The target is a bacterial HIT domain-containing protein.

Target sequence: MPDTECIFCRGRDVDAELNRVEVWQDAHWRLTVALSSEVLGFAYLEPKRHISHIHSLDGDEAATFGPAMARATAALKLATGADVIYVYIFGDGVPHLHVHLAPHRGGDALNDQMIRGEIVEEKLSNGMTKFYSSEFPPLPRTELEDIATAVRLQLNS

Starting binder: GTRNYLFDFRDQQGRRLFALAEARPEDGGRRYRADVQVFDEQDRPRSAFVLRYDRPEDLPRLFFQVQQ

Folding the sequences together gives this model.
Amino acid sequence: MPDTECIFCRGRDVDAELNRVEVWQDAHWRLTVALSSEVLGFAYLEPKRHISHIHSLDGDEAATFGPAMARATAALKLATGADVIYVYIFGDGVPHLHVHLAPHRGGDALNDQMIRGEIVEEKLSNGMTKFYSSEFPPLPRTELEDIATAVRLQLNS
Amino acid sequence: GTRNYLFDFRDQQGRRLFALAEARPEDGGRRYRADVQVFDEQDRPRSAFVLRYDRPEDLPRLFFQVQQ
């Protein structure tokens, strides 16, 4: 599949469709904050270059990954007041590296499962088991937008 | 033995997808492998991948984690 069909390679052009907003970028990295999430300040750090997985990270992106991560997580922690920032990489369905950054305080919905919802099991009439995710309700969009603004100010001051 | 599971989910673009996971034990039951085929609402193949995990009950959580 050509890189032009990768939704993350489209950058800012698809942020609205993905319900997120860019709060910071440099030569190699973009940081976006989710505008539809149950987690205040949930964010994605992704390279601008199409790098499929963490094991393929090389070049200037490899050299700048640590600094980008440190800067992004520090800004998120300050803006949200979180106790910690959970960091994880999943998402084989879109083979463009994207790091999940989840600010966490005690009792937050993501703290036990590291997924965005509750898994529901259903037994079908043919005997097969079906699973789906019952998503947690998102926080008010204005609250998520306010946090995105605060993160942006942290990273540009 | 081999077991089949259905996953009903949405991709990053909100498109509804289904996955059929064929799960089987490996290494004398110490590990498990699921061969996953993803298809759309018209049953067209979209992708395929393999998951490996330690306990049979871990499969649903692992599946939804990798879809994020």

All structures and binding outcomes here come from a computer model, and none has been measured in an experiment.

What does Y5R+D8Q+Q13A do to the starting binder?

It ranks far lower, with no reliable pose. In the parent sequence, first-strand Y5 lies against target T129 and F131, D8 forms a salt bridge with target K130, and loop residue Q13 touches target I7. The variant gives up an aromatic ring, a negative charge and an amide together, so no single loss can be blamed.

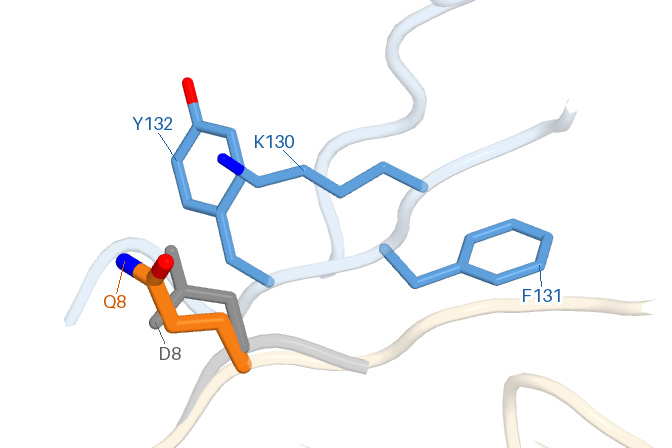
D8Q is overlaid on the earlier pose near target K130, F131 and Y132, with the old side chain gray, the new one orange and target residues blue. Throughout, dashed lines are the polar contacts of just the one model drawn; some don't hold up in repeat predictions, and the text doesn't count them.

How does N4H+L6Q+D8M fare?

Predicted affinity decreases sharply, and the model cannot place the binder with confidence. Binder N4 only grazes the target, but L6 and D8 pair their backbones with target T129 and F131 and rest against K130. Making one polar and the other uncharged may weaken this strand pairing.

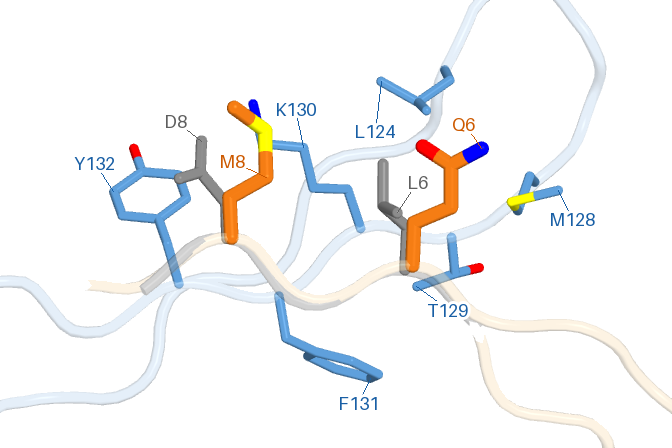
L6Q and D8M are overlaid on the earlier pose beside target T129, K130 and F131.

What happens with R61M+Q65F in the binder's helix?

The complex is predicted to be strongly destabilized, leaving the pose uncertain. Binder R61 makes little contact, whereas Q65 sits against target F90 and I115 and hydrogen-bonds to the target's Q113 backbone. A phenylalanine side chain cannot make that bond and may be too bulky here.

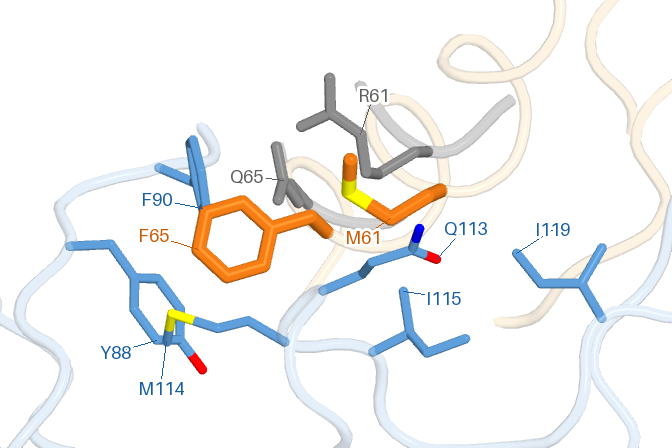
Q65F and R61M are shown with target F90, Q113 and I115.

How does Q13D+R61H compare with the parent sequence?

By the model, it is much less likely to bind, and no dependable pose emerges. Binder Q13 contacts target I7, while R61 just brushes target Q113, I115 and I119. These modest contacts do not explain so large a drop.

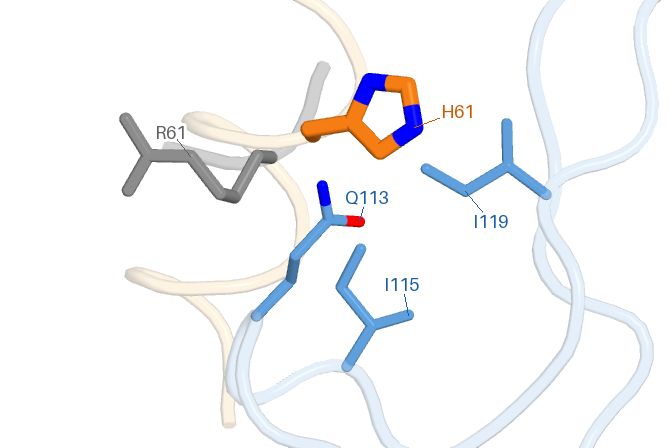
R61H is shown near target Q113, I115 and I119.

What is the effect of D8E+V66A?

Predicted affinity increases, and this variant becomes the parent sequence. The longer E8 keeps the salt bridge to target K130 and the backbone bond to F131, while binder R16 no longer sits close to the like-charged K130. In the helix, the smaller A66 bonds through its backbone to target D92 and G93 instead of G91 and D92. Less repulsion or a closer fit to this glycine-rich loop could account for the gain.

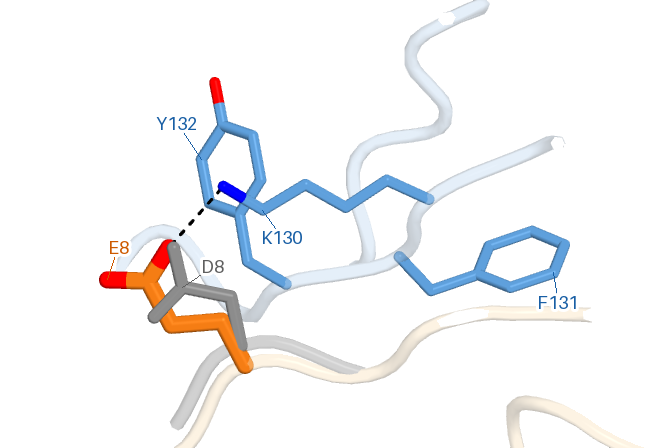
D8E is shown with target K130, F131 and Y132.

Where does L6I+F7R rank?

It falls far below the parent sequence and has no trustworthy pose. Binder L6 lies along target K130, and F7 rests on target F131. Arginine puts a charge where two aromatic side chains met, a plausible cost, although isoleucine's branching near the backbone may also matter.

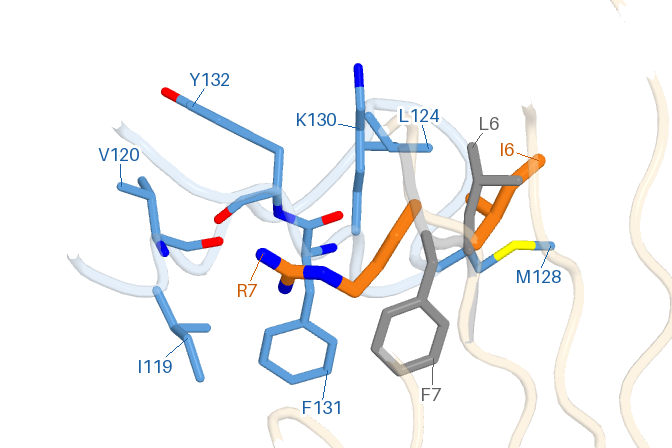
L6I and F7R are overlaid on the earlier pose near target M128, K130 and F131.

What follows from R61M+F64W+Q68L?

The model predicts a large destabilization and settles on no pose. In the parent sequence, R61 touches target I115, and F64 nestles among target I115, I119, F131, Y132 and S133, where tryptophan may not fit. The side chain of the binder's terminal Q68 hydrogen-bonds to the target backbone at M114 and R116, which leucine cannot do.

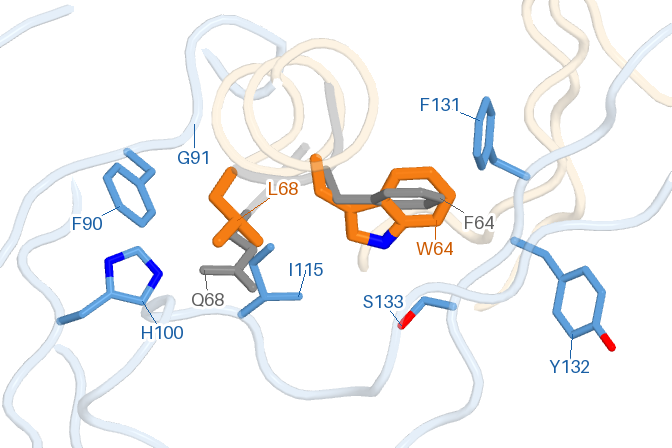
F64W and Q68L are overlaid on the earlier pose with target H100, I115, F131 and Y132.

How does the binder respond to F7Y+P60Y?

It becomes far less likely to bind in the model, which finds no convincing placement. Binder F7 and helix residue P60 both contact target F131, and P60 also meets I119. Adding a hydroxyl to one and a large ring to the other probably crowds this hydrophobic patch.

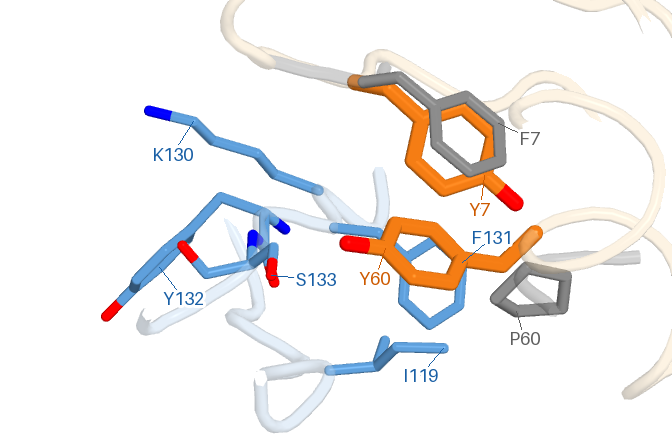
P60Y and F7Y are overlaid on the earlier pose near target I119 and F131.

What does Q12L+E26Q change?

It is predicted to stabilize the complex and is carried forward. In the binder's loop, L12 contacts target F8 and V94 as glutamine did, but its hydrocarbon side chain better matches these nonpolar partners. That is the likelier source of the gain, since binder position 26 has no lasting target contact before or after, though neither mutation is tested alone.

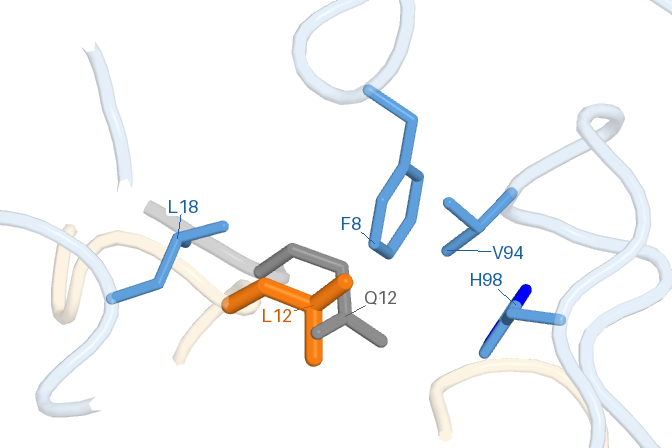
Q12L is shown among target F8, L18, V94 and H98.

What comes of E8Y+Q67V?

Predicted affinity is essentially unchanged, so the parent sequence stays. Binder Y8 loses the salt bridge but keeps its contact with target K130 and its backbone bond to F131. V67, like the glutamine before it, only skims target V94. Elsewhere, binder R10 gains a salt bridge to target E135, possibly compensating, and binder L20 leaves target M128.

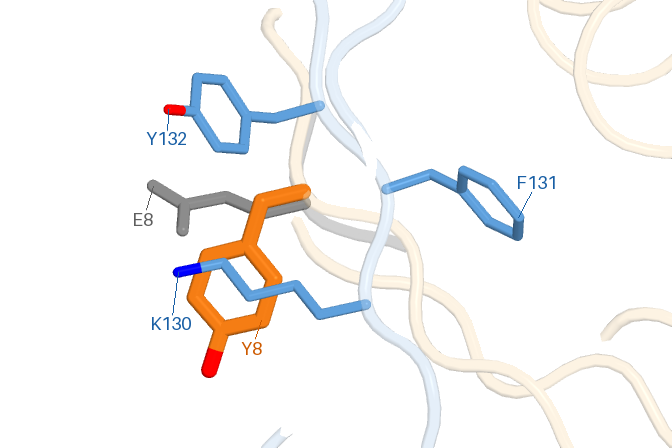
E8Y is shown beside target K130, F131 and Y132.

How does F7L+A66D turn out?

This variant ranks lower. Binder L7 still reaches target F131, though without an aromatic ring. D66 hydrogen-bonds to the backbone of target D92 but brings two negative charges together, which is probably unfavorable. Binder Q68 also loses a backbone hydrogen bond to target H100.

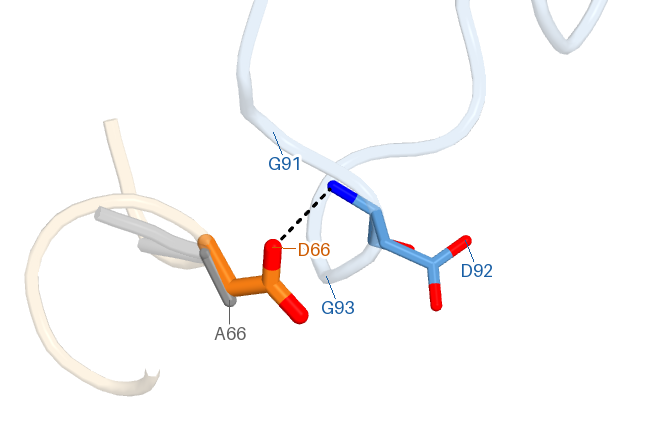
A66D is shown against target G91, D92 and G93.

What does the model make of L6M+R61W+Q65T?

It ranks about level with the parent sequence and is not kept. Binder M6 preserves leucine's strand contacts. The shorter T65 retains target F90 and the backbone bond to G91, but loses I115 and the hydrogen bond to the Q113 backbone. W61 now supplies a bond to that backbone and reaches F90, as does binder Q68, so neighbors appear to make up the loss.

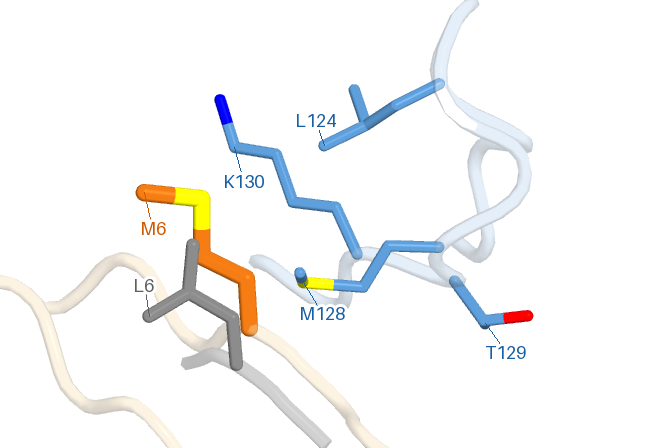
L6M is shown with target L124, M128, T129 and K130.

What is the result of Y5F+E8Q+R61A?

Predicted affinity holds steady, and the parent sequence is retained. Binder F5 covers target T129 and F131 as tyrosine did, suggesting the hydroxyl is dispensable. Q8 swaps the salt bridge to target K130 for a hydrogen bond, while A61 largely withdraws from target Q113 and I115. Neither the charge at 8 nor the arginine at 61 seems essential in this background.

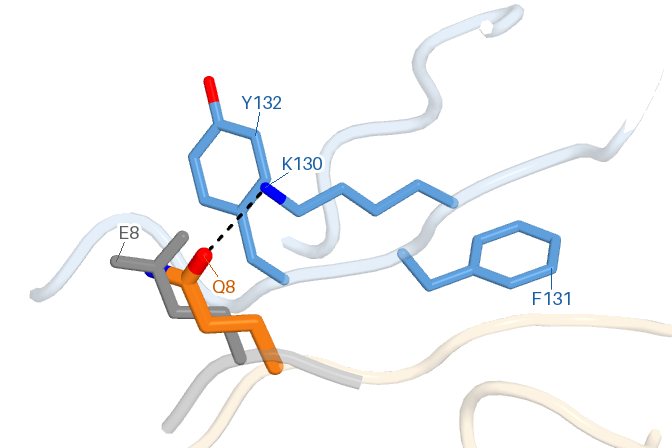
E8Q is shown next to target K130, F131 and Y132.

How does Q13R+Q65D affect the complex?

It is predicted to destabilize it severely. Binder R13 turns a hydrogen bond with target E17 into a salt bridge, but also approaches the target's positive R10. D65 still touches target F90 and I115 yet loses its bonds to the G91 and Q113 backbones, and binder Q68 loses its bonds to target H100, M114 and R116. A carboxylate suits nonpolar neighbors poorly and may unseat the end of the helix.

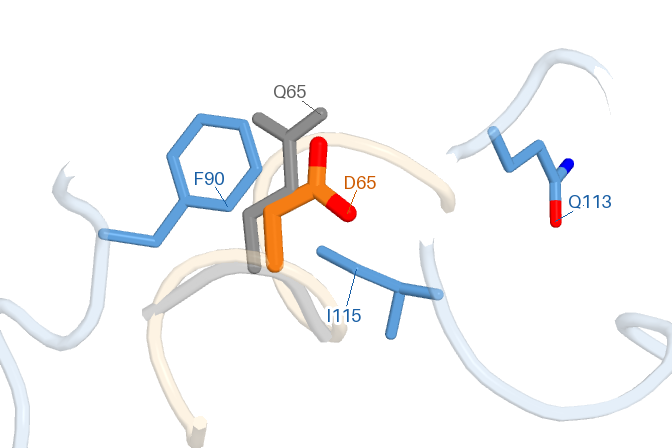
Q65D is shown with target F90, Q113 and I115.

Where does S47K+F49L+Q67M land?

It ranks higher and becomes the parent sequence. Positions 47 and 49, on the binder's fourth strand, previously had no consistent target contact. Now the long K47 hydrogen-bonds to the backbone of target G93, and L49 lightly touches D92 and G93. M67 remains at the fringe of target V94. The added hydrogen bond is a plausible cause, but the three mutations are not separated.

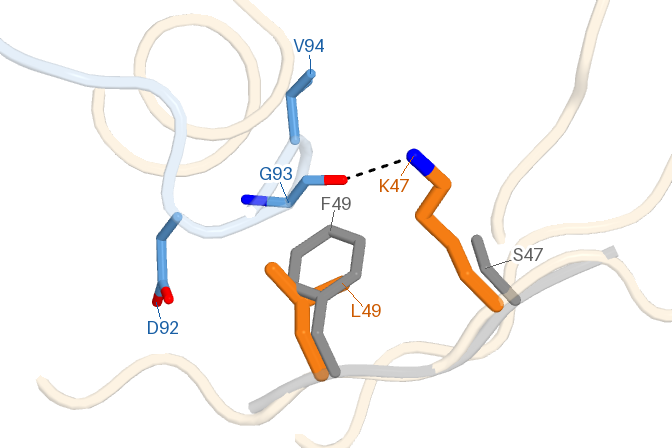
S47K and F49L are shown near target D92, G93 and V94.

What happens to the binder with Y5L+L6Q?

It is less likely to bind, by the model. Binder L5 only grazes target T129 and F131, which tyrosine covered. Q6 keeps the backbone pairing and the contact with target K130, and adds M128. Losing the ring at position 5 therefore looks the likelier cost, although a polar residue at 6 may contribute.

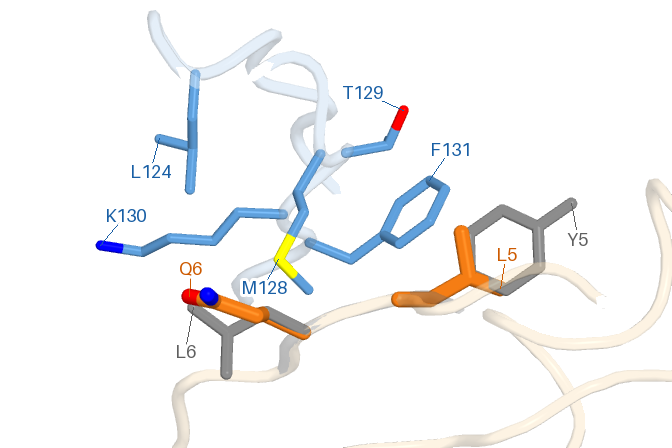
L6Q and Y5L are shown along target M128, T129, K130 and F131.

What does E8D+L12Q+Q42L do?

Predicted affinity decreases. Binder D8 makes the same contacts as glutamate, and loop position 42 stays off the target. Q12, however, gives up leucine's contacts with target I7 and F8 and only brushes L18, V94 and H98, supporting a preference for a nonpolar residue here. Elsewhere, binder K47 settles against target G93, while Q68 loses its bond to target H100.

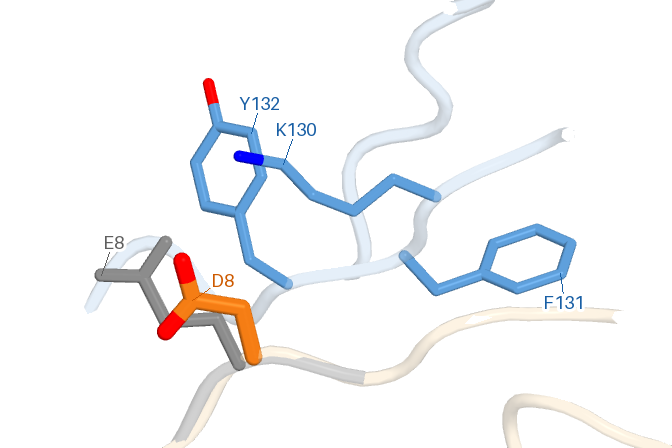
E8D is shown with target K130, F131 and Y132.

The best design overall carries D8E+Q12L+E26Q+S47K+F49L+V66A+Q67M. It ranks far above the starting binder, and its interface is predicted with confidence.

Final binder: GTRNYLFEFRDLQGRRLFALAEARPQDGGRRYRADVQVFDEQDRPRKALVLRYDRPEDLPRLFFQAMQ

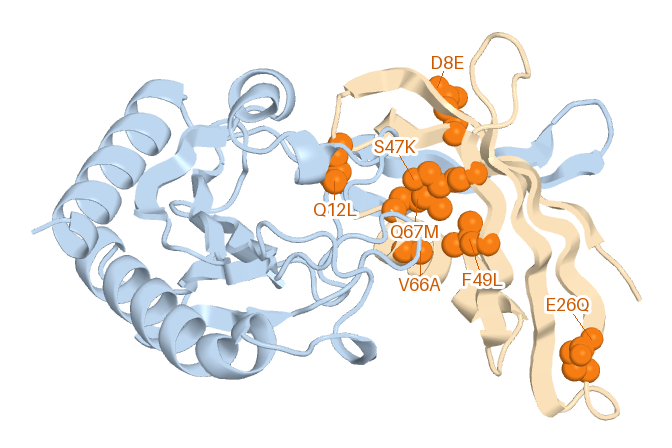
The whole final complex is shown with the target pale blue, the binder pale orange and the side chains that differ from the start as orange spheres.

Against this target, the predictions favor a binder strand whose positions 6 and 8 pair with the backbone of target T129 and F131. They favor aromatic residues at binder 5 and 7, with tyrosine or phenylalanine at 5 and phenylalanine at 7, and leucine or methionine at 6. Position 8 tolerates glutamate, glutamine or tyrosine beside target K130. In the following loop, binder L12 suits target I7, F8 and V94, and neutral Q13 bonds to target E17.

In the helix, the model favors keeping P60 and F64 against target I119 and F131, a neutral polar residue at 65, and a small, uncharged one at 66. Binder Q68 and K47 add hydrogen bonds to the target backbone, while position 61 can vary widely. The predictions argue against arginine at binder 5 or 7, larger residues at 60 or 64, phenylalanine at 65, and acidic residues at 65 or 66, although each warning comes from variants with several mutations.